# Side-chain replacements in an antibody against the ATP synthase epsilon chain

The antibody Fv studied here covered a patch of strands and adjoining loops on the ATP synthase epsilon chain from Phycisphaerales, with a helical region at its edge. This surface mixed aromatic and aliphatic side chains with charges of both signs. No binding measurements were used; every structure and effect was computed.

Target sequence: MATSFQCTLVTPERQLVDQQVKYASVPAWDGLLGVEPQRAPLMIKLGAGALRLDDESGQSQIYFVSGGFAQMKDNKLSLIADAALPADQIDKAAAQAELNAALEEKAVGEEAIALKKSKVQAARAKLHIAG

Starting antibody: VH: EVQLQQSGAELVKPGASVKLSCTASGFTITKLGIHWVKQRPEQGLEWIGRIIAYYDDTKYDPKFQGKATITADTSSNTAYLQLSSLTSEDTAVYYCARLSQPAYWGQGTTLTVSS VL: DIVLTQSQKFMSTSVGDRVSVTCKASQNIGGFLAWYQQKPGQSPKALIYSASYRYSGVPDRFTGSGSGTDFTLTISNVQSEDLAEYFCQQFDSPPVTFGGGTKLEIK

This is the structural model for those sequences.
């Protein structure tokens, strides 16, 4: 029985992850979703939050991801994110500025309000990860 | 086994407020979205909102902004839906649900708003 | 908001038949659609997630298909216990929305 699975993380610009992991915590729109080896197939809509990957040695790698989707199939977790950043590359001051700017936006109409909320959530997720 | 146990039926007067509860067993609500859904016979199912307690993250359908307040108490593994300024339009069955895999729905709470 | 349209409000069929319930989304939602069954007096029961995957314990005669905007729940070899209302739900983007439902009668 497999004790690990392949995990890939890509954005439109590049691939950030291609490695074997024994566990992934995925920030789905409906909360944190745990992924273990040989999990049943599913599609995951990504929210904004921390992707945590535990490698076979037990060390954790943490990434900010925002938007997009993931698929678990054939013991492979493929994440296609709209944005992603390694945790150690998060600039906390810049994330705070993003949050402040997003909170000050005037949003009128359903689409503008939803976009503002998404920006706030992404900035807060970055701040939480950089903590 | 996984269950979402909801509080009992409520009969309330217009203008009042009510707080409905939803207690989970067989899983912990902390990191999962707990959703509230309104059902009326001719209006179908309407999503009210959801809370992810771990992030203190609550989202609402704009139609329920100001009407509904969703909270959670992780120590009791319970989510709550408070409805304010009740009118006859609030008469419905209210469900709490976990909509992630696997999805589980509570048994529903009937709210009747009548003078 | 993403509107899910189930164009047939009522359908009538016979035991052993094949019936298809349709759901059309107002914009591309990929495969982020679920199907639910609700029997009279009961809470909804999940049948299909991610457009085409059956939940554990759901009979093989229930199949989900489609992606993008057009989705179908097919019930083959209909059984008398399939008397219920069926509705779709999208989880592509908030707010979460539901189809209006299709009530299936068994002759």
């Amino acid at each position: 029985m497999a004790t690990s699975f392949q995990c890939t993380l890509v954005t439109p610009e590049r691939q950030l992850v291609d490695q074997q992991v024994k566990y992934a915590s995925v920030p789905a729109w409906d909360g944190l979703l745990g992924v273990e080896p040989q999990r049943a197939p599913l599609m995951i809509k990504l929210g904004a939050g921390a992707l945590r990957l535990d490698d076979e040695s037990g060390q954790s790698q943490i990434y900010f991801v925002s938007g997009g989707f993931a698929q678990m199939k054939d013991n492979k977790l493929s994440l296609i994110a709209d944005a992603a950043l390694p945790a150690d590359q998060i600039d906390k001051a810049a994330a705070q500025a993003e949050l402040n700017a997003a909170l000050e936006e005037k949003a009128v109409g359903e689409e503008a309000i939803a976009l503002k909320k998404s920006k706030v959530q992404a900035a807060r997720a970055k701040l939480h990860i950089a903590g | 086994e996984v269950q979402l146990q909801q509080s009992g039926a409520e009969l309330v007067k217009p203008g009042a407020s009510v707080k409905l509860s939803c207690t989970a067993s067989g899983f912990t609500i902390t990191k999962l979205g707990i959703h509230w859904v309104k059902q009326r016979p001719e209006q179908g199912l309407e999503w009210i909102g959801r809370i992810i307690a771990y992030y203190d993250d609550t989202k609402y359908d704009p139609k329920f902004q100001g009407k509904a307040t969703i909270t959670a108490d992780t120590s009791s593994n319970t989510a709550y839906l408070q409805l304010s300024s009740l009118t006859s339009e609030d008469t419905a069955v209210y469900y709490c649900a976990r909509l992630s895999q696997p999805a589980y729905w509570g048994q529903g709470t009937t709210l009747t708003v009548s003078s | 908001d993403i509107v899910l349209t189930q164009s047939q409000k009522f359908m009538s069929t016979s035991v052993g038949d094949r019936v298809s319930v349709t759901c059309k989304a107002s914009q591309n939602i990929g495969g982020f659609l679920a199907w639910y069954q609700q029997k009279p007096g009961q809470s909804p029961k999940a049948l299909i997630y991610s457009a085409s995957y059956r939940y554990s314990g759901v009979p093989d005669r229930f199949t989900g298909s489609g992606s993008g905007t057009d989705f179908t729940l097919t019930i083959s070899n209909v059984q008398s216990e399939d008397l219920a209302e069926y509705f779709c739900q999208q989880f592509d983007s908030p707010p979460v929305t539901f189809g209006g439902g299709t009530k299936l009668e068994i002759k």

The prefixes H: and L: mark the antibody's heavy and light chains, each numbered sequentially, and residues without a prefix belong to the target. At the outset, the heavy chain lay against the segment from Trp29 to Leu32, while the light chain covered Trp29, Pro41 through Lys45, and Phe69. Each trial was made on, and compared with, the best design so far, called the template.

Trial 1. The replacements H:R50K in CDR-H2 and L:P94Y in CDR-L3 were together predicted to boost binding. H:Arg50 had formed a hydrogen bond to the backbone of Trp29, a residue that the shorter lysine only grazed. L:Pro94 had made no lasting contact, whereas the tyrosine both hydrogen-bonded to that backbone and packed against Trp29. H:Leu99 also came to rest on the tryptophan. Fuller enclosure of Trp29 was a plausible cause, although the replacements were not separated. Both entered the template.

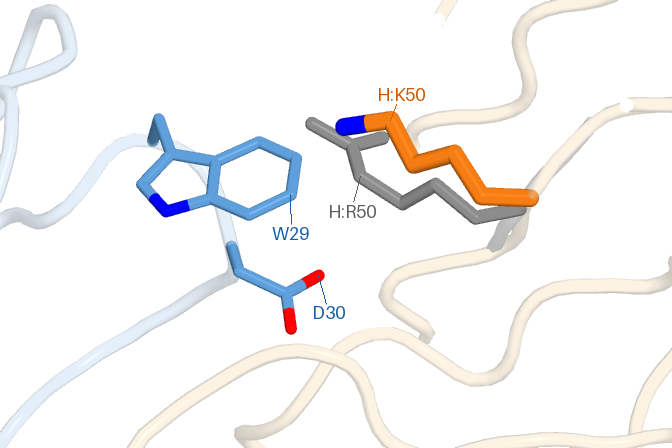
H:R50K beside Trp29 and Asp30, with the old side chain gray, the new one orange and target residues blue. Each close-up shows one of several predicted models, with close polar atoms joined by dashes; the description keeps to bonds found in a majority of the models.

Trial 2. A variant combining H:G33L, H:Y55L, L:Y49E and L:F91S scored far below the template. No reliable complex emerged, so only the former contacts could be examined. H:Gly33 had made a main-chain hydrogen bond with Asp30, and the three aromatic residues had leaned on Leu32, Ile44, Trp29 and Lys45. Crowding at the glycine or loss of aromatic surface could each have contributed.

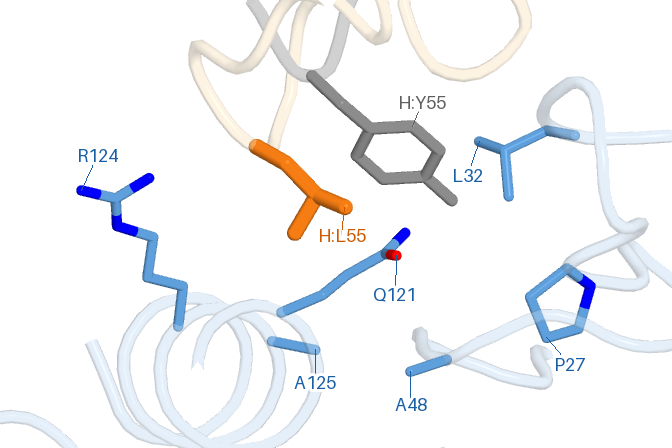
H:Y55L, with nearby target residues including Leu32, Ala48 and Gln121.

Trial 3. Pairing H:D57Y with L:D92G was predicted to diminish binding sharply, and left the antibody without a well-defined position. H:Asp57 in CDR-H2 had only brushed Gln121, while L:Asp92 in CDR-L3 had formed a salt bridge with Lys45. Besides removing that bridge, the pair put a bulky ring in one loop and a flexible glycine in another, and these effects could not be told apart.

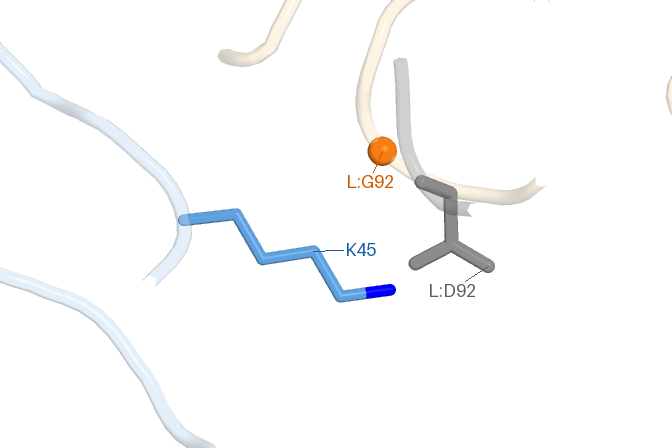
L:D92G next to Lys45.

Trial 4. With H:Y54E and L:Y94M, the design scored far below the template and could not be placed with confidence. H:Tyr54 in CDR-H2 had packed against Leu32, and L:Tyr94 against Trp29. Methionine has neither a ring nor a hydroxyl, so it probably could not reproduce the tyrosine's packing and backbone hydrogen bond, though the glutamate may have shared responsibility.

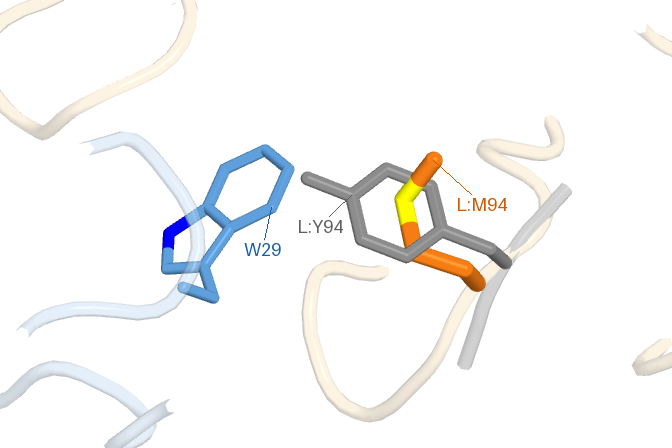
L:Y94M beside Trp29, with the variant superimposed on the template's pose.

Trial 5. The combination of H:L32P and H:D57N scored below the template. In CDR-H1, proline skimmed Asp30, Gly31 and Leu32 just as leucine had, and the asparagine gave up a faint contact with Gln121. Elsewhere, a few contacts formed, but packing on Trp29, Leu32 and Leu42 was lost. Proline restricts the backbone and may have shifted the loop, although its effect was not isolated.

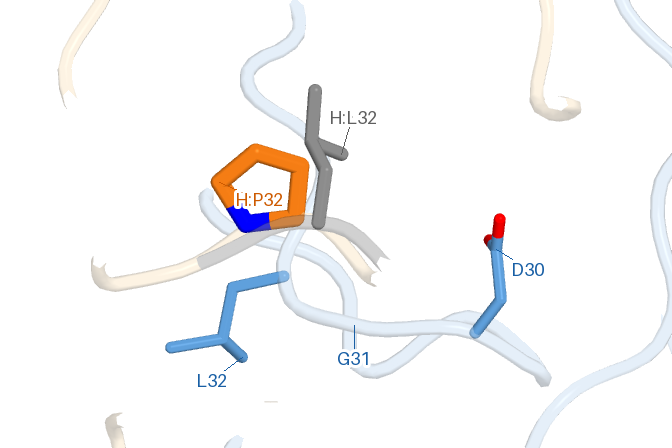
H:L32P opposite Asp30, Gly31 and Leu32.

Trial 6. The single replacement L:D92N left predicted binding essentially unchanged. Asparagine kept the shape of aspartate without its charge, and the salt bridge with Lys45 dwindled to a slight contact. The bridge therefore appeared dispensable, and its loss alone was unlikely to explain trial 3. The template retained aspartate.

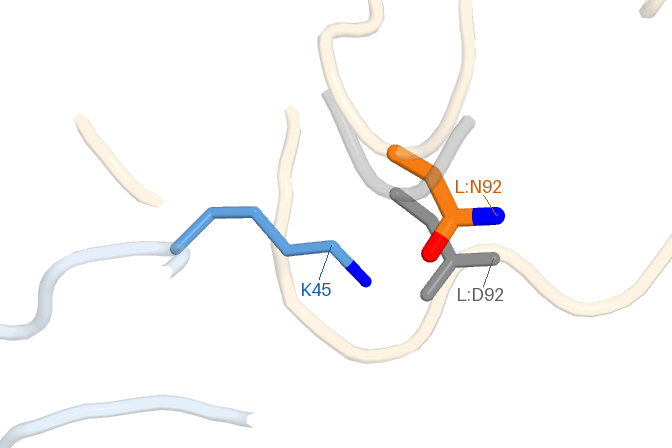
L:D92N next to Lys45.

Trial 7. Introducing H:L32Q, H:G33Y, H:I52G and L:F91D was predicted to diminish binding greatly. No dependable binding geometry was found. H:Ile52 had rested on Asp30 and Gly31, and L:Phe91 on Trp29 and Lys45, so two nonpolar supports disappeared together. As in trial 2, a large side chain also replaced H:Gly33, whose backbone had lain close against Asp30. No single replacement could be held responsible.

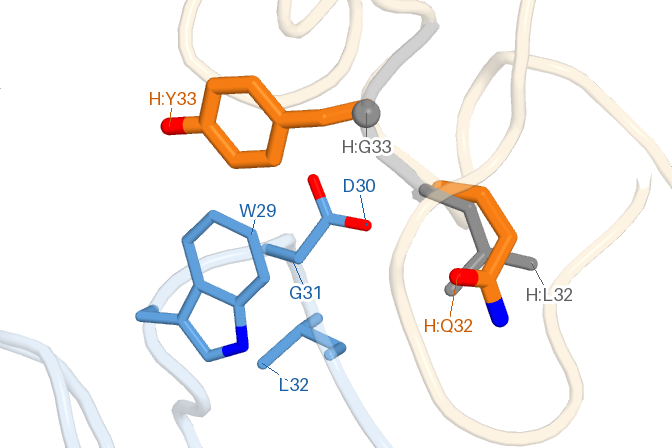
H:G33Y and H:L32Q beside the Trp29–Leu32 segment, with the variant superimposed on the template's pose.

Trial 8. L:G31F, in CDR-L1, scored level with the template. The glycine had scarcely reached Met43, whereas phenylalanine packed against both Met43 and Phe69. H:Gln101 also gained hydrogen bonds, while L:Tyr53 lost its packing on Leu42. A ring evidently fitted this nonpolar patch, but the added contact brought no net advantage, and it was not kept.

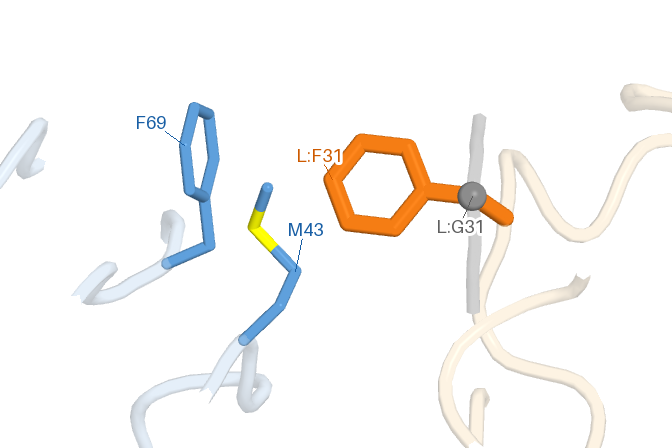
L:G31F near Met43 and Phe69.

Trial 9. Together, H:K31L and H:S100H were predicted to diminish binding. The leucine preserved the lysine's main-chain hydrogen bond and packing with Leu32. In CDR-H3, histidine reached Ala28, Leu33 and Ile44 and kept the backbone bond to Asp30, but lost the serine's side-chain bond to that aspartate. A small hydroxyl may have suited this site better than a ring, although the CDR-H1 replacement could also have mattered.

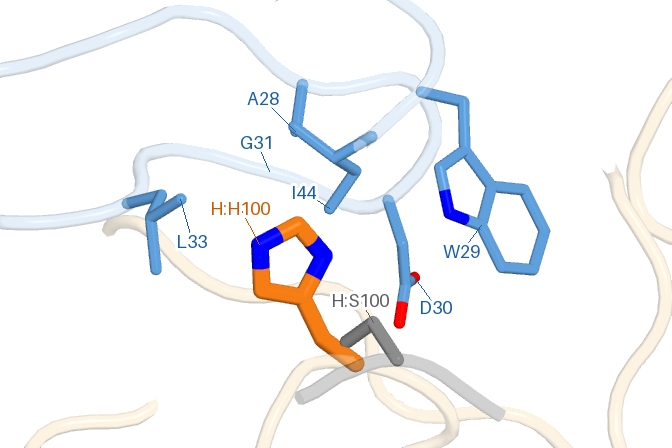
H:S100H among target residues including Ala28, Asp30, Leu33 and Ile44.

Trial 10. On its own, H:L99Y in CDR-H3 scored below the template. Leucine had packed against Trp29; tyrosine did so too and extended to Asp30, while H:Lys50 gained a hydrogen bond to the Trp29 backbone. These contacts did not account for the decline. One possibility was that a rigid ring fitted the space beside Trp29 less well than leucine.

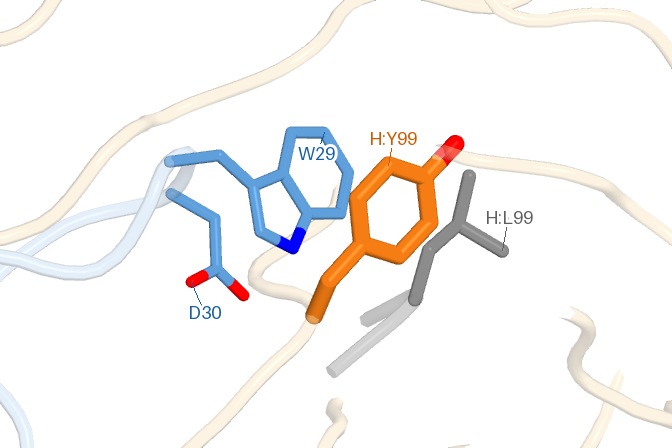
H:L99Y beside Trp29 and Asp30.

Trial 11. The set H:L32M, H:Y54D, L:F32W and L:D92E made little difference to predicted binding and was not adopted. Methionine packed against Leu32, which position H:54 no longer reached. In CDR-L1, tryptophan added Met43 and Ile44 to the phenylalanine's contacts with Lys45 and Phe69. The glutamate made a backbone hydrogen bond to Lys45 in place of the salt bridge. Gains and losses may have cancelled. The tolerance of an acid at H:54 also cast some suspicion on L:Y94M in trial 4.

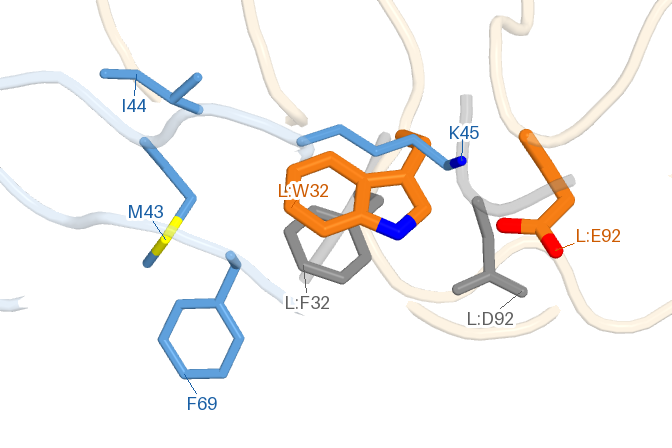
L:F32W and L:D92E near Met43, Ile44, Lys45 and Phe69.

Trial 12. A design carrying H:K31D, H:K59T, H:Q101E and L:Y55Q scored above the template. H:Gln101 in CDR-H3 had lain only loosely near Arg39 and Leu42, but glutamate formed a salt bridge with the arginine and packed against the leucine. H:Thr59 hydrogen-bonded to Lys117, where the lysine had bonded to Gln121. H:Asp31 kept the existing contacts with Leu32, and position L:55 remained out of contact. H:His35 lost its hold on Asp30. The more negative antibody may have complemented the target's nearby basic residues. All four replacements were carried forward.

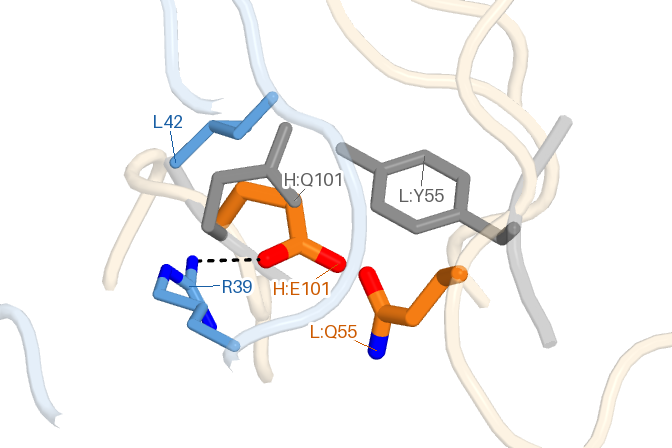
H:Q101E and L:Y55Q, with Arg39 and Leu42.

Trial 13. With H:E101Y, the design scored about the same as the template. Tyrosine kept the packing on Leu42 and made a backbone hydrogen bond to Arg39 instead of the salt bridge. A negative charge was thus apparently not required here, provided the residue still reached both partners. Glutamate stayed in the template.

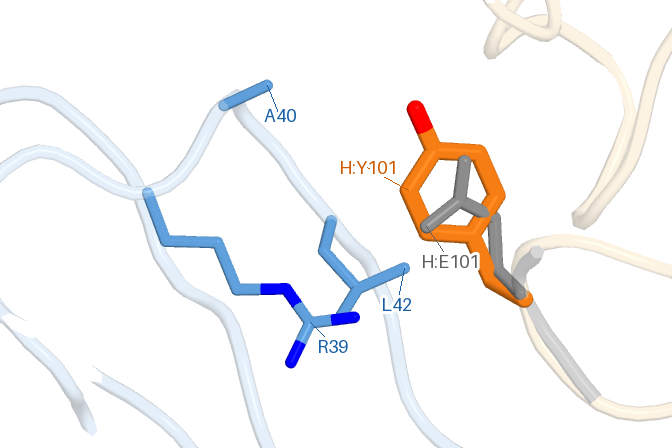
H:E101Y near Arg39, Ala40 and Leu42.

Trial 14. The pair L:Y49L and L:V96I was predicted to diminish binding. The framework residue L:Tyr49 had hydrogen-bonded to Trp29 and packed against Leu42; leucine, shorter and lacking a hydroxyl, did neither. In CDR-L3, isoleucine packed on Trp29 as valine had. The heavy chain regained hydrogen bonds to Asp30, but loss of the tyrosine seemed to outweigh them, although it was not tested alone.

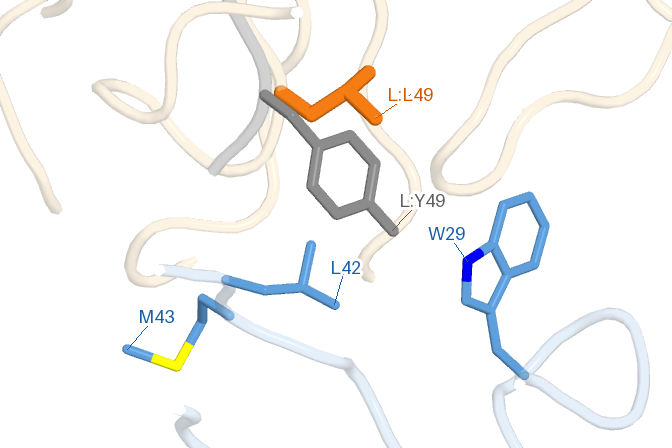
L:Y49L near Trp29, Leu42 and Met43.

Trial 15. H:K50R, which restored the original arginine, was predicted to boost binding. Lysine had grazed Trp29 and arginine made no persistent contact, so direct interactions did not explain the gain. H:Leu32, however, now packed against Asp30, Leu32 and Leu33, suggesting an indirect effect on the seating of the heavy-chain loops. The result also pointed to L:P94Y as the likely source of the gain in trial 1. Arginine joined the template.

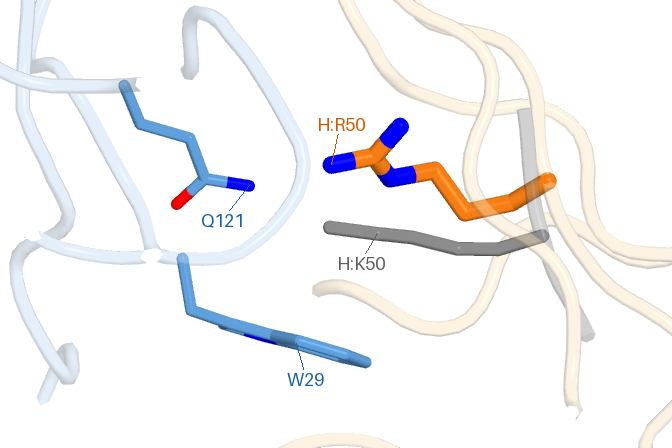
H:K50R, with Trp29 and Gln121.

Trial 16. The variant H:L99F scored below the template. Phenylalanine still packed against Trp29, but H:Leu32 drew away from Asp30, Gly31 and Leu32. Since tyrosine had also fared poorly here, the bulk of the ring was a likelier cause than the hydroxyl.

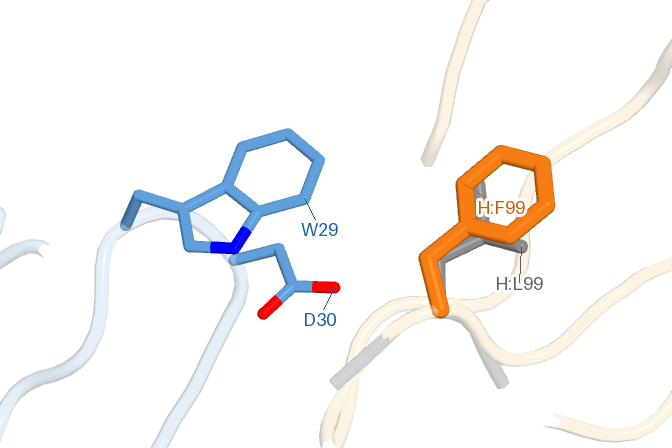
H:L99F beside Trp29 and Asp30.

Trial 17. Reversing an earlier replacement with H:D31K was predicted to diminish binding. Both residues made the same main-chain hydrogen bond and packing contact with Leu32, yet with lysine, H:Leu32 lost its packing on Asp30, Gly31 and Leu32. Aspartate may have helped through charge or loop conformation, and probably supplied part of the gain in trial 12.

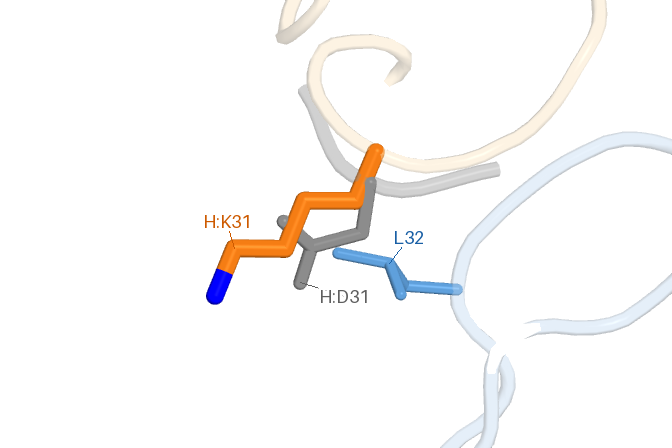
H:D31K next to Leu32.

The best design was that of trial 15, which scored far above the starting antibody and had a confidently modelled interface. It differed from the start by H:K31D, H:K59T, H:Q101E, L:Y55Q and L:P94Y.

Final antibody: VH: EVQLQQSGAELVKPGASVKLSCTASGFTITDLGIHWVKQRPEQGLEWIGRIIAYYDDTTYDPKFQGKATITADTSSNTAYLQLSSLTSEDTAVYYCARLSEPAYWGQGTTLTVSS VL: DIVLTQSQKFMSTSVGDRVSVTCKASQNIGGFLAWYQQKPGQSPKALIYSASYRQSGVPDRFTGSGSGTDFTLTISNVQSEDLAEYFCQQFDSYPVTFGGGTKLEIK

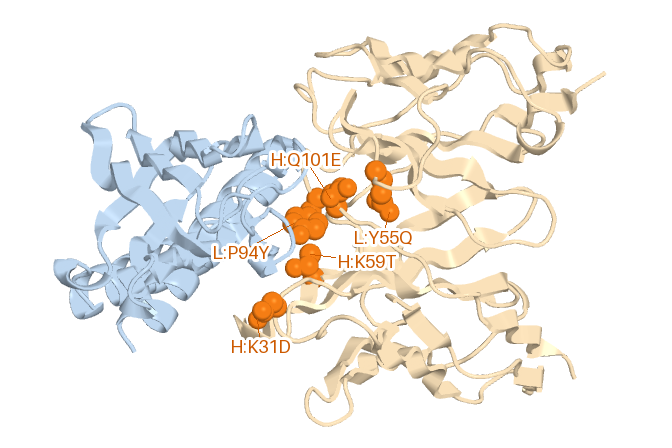
The final complex, with the target pale blue, the antibody pale orange and side chains that differ from the start as orange spheres.

The predictions favored a binder that enclosed Trp29, using tyrosines at L:49 and L:94 for hydrogen bonds and L:Phe91, L:Val96 and H:Leu99 for packing. Along Asp30 to Leu33, they favored close main-chain pairing through H:Asp31 and H:Gly33, nonpolar support from H:Leu32 and H:Ile52, and polar partners for Asp30 at H:His35 and H:Ser100. Aspartate was preferred to lysine at H:31, and arginine to lysine at H:50, apparently for indirect reasons.

The salt bridges to Arg39 and Lys45 could each be given up at little predicted cost, and an extra ring against Met43 and Phe69 offered no advantage. The clearest thing to avoid was an aromatic residue at H:99. Enlarging H:Gly33 or H:Ser100, placing proline at H:32 and removing the rings around Trp29 were also disfavored, although that evidence came only from combined replacements.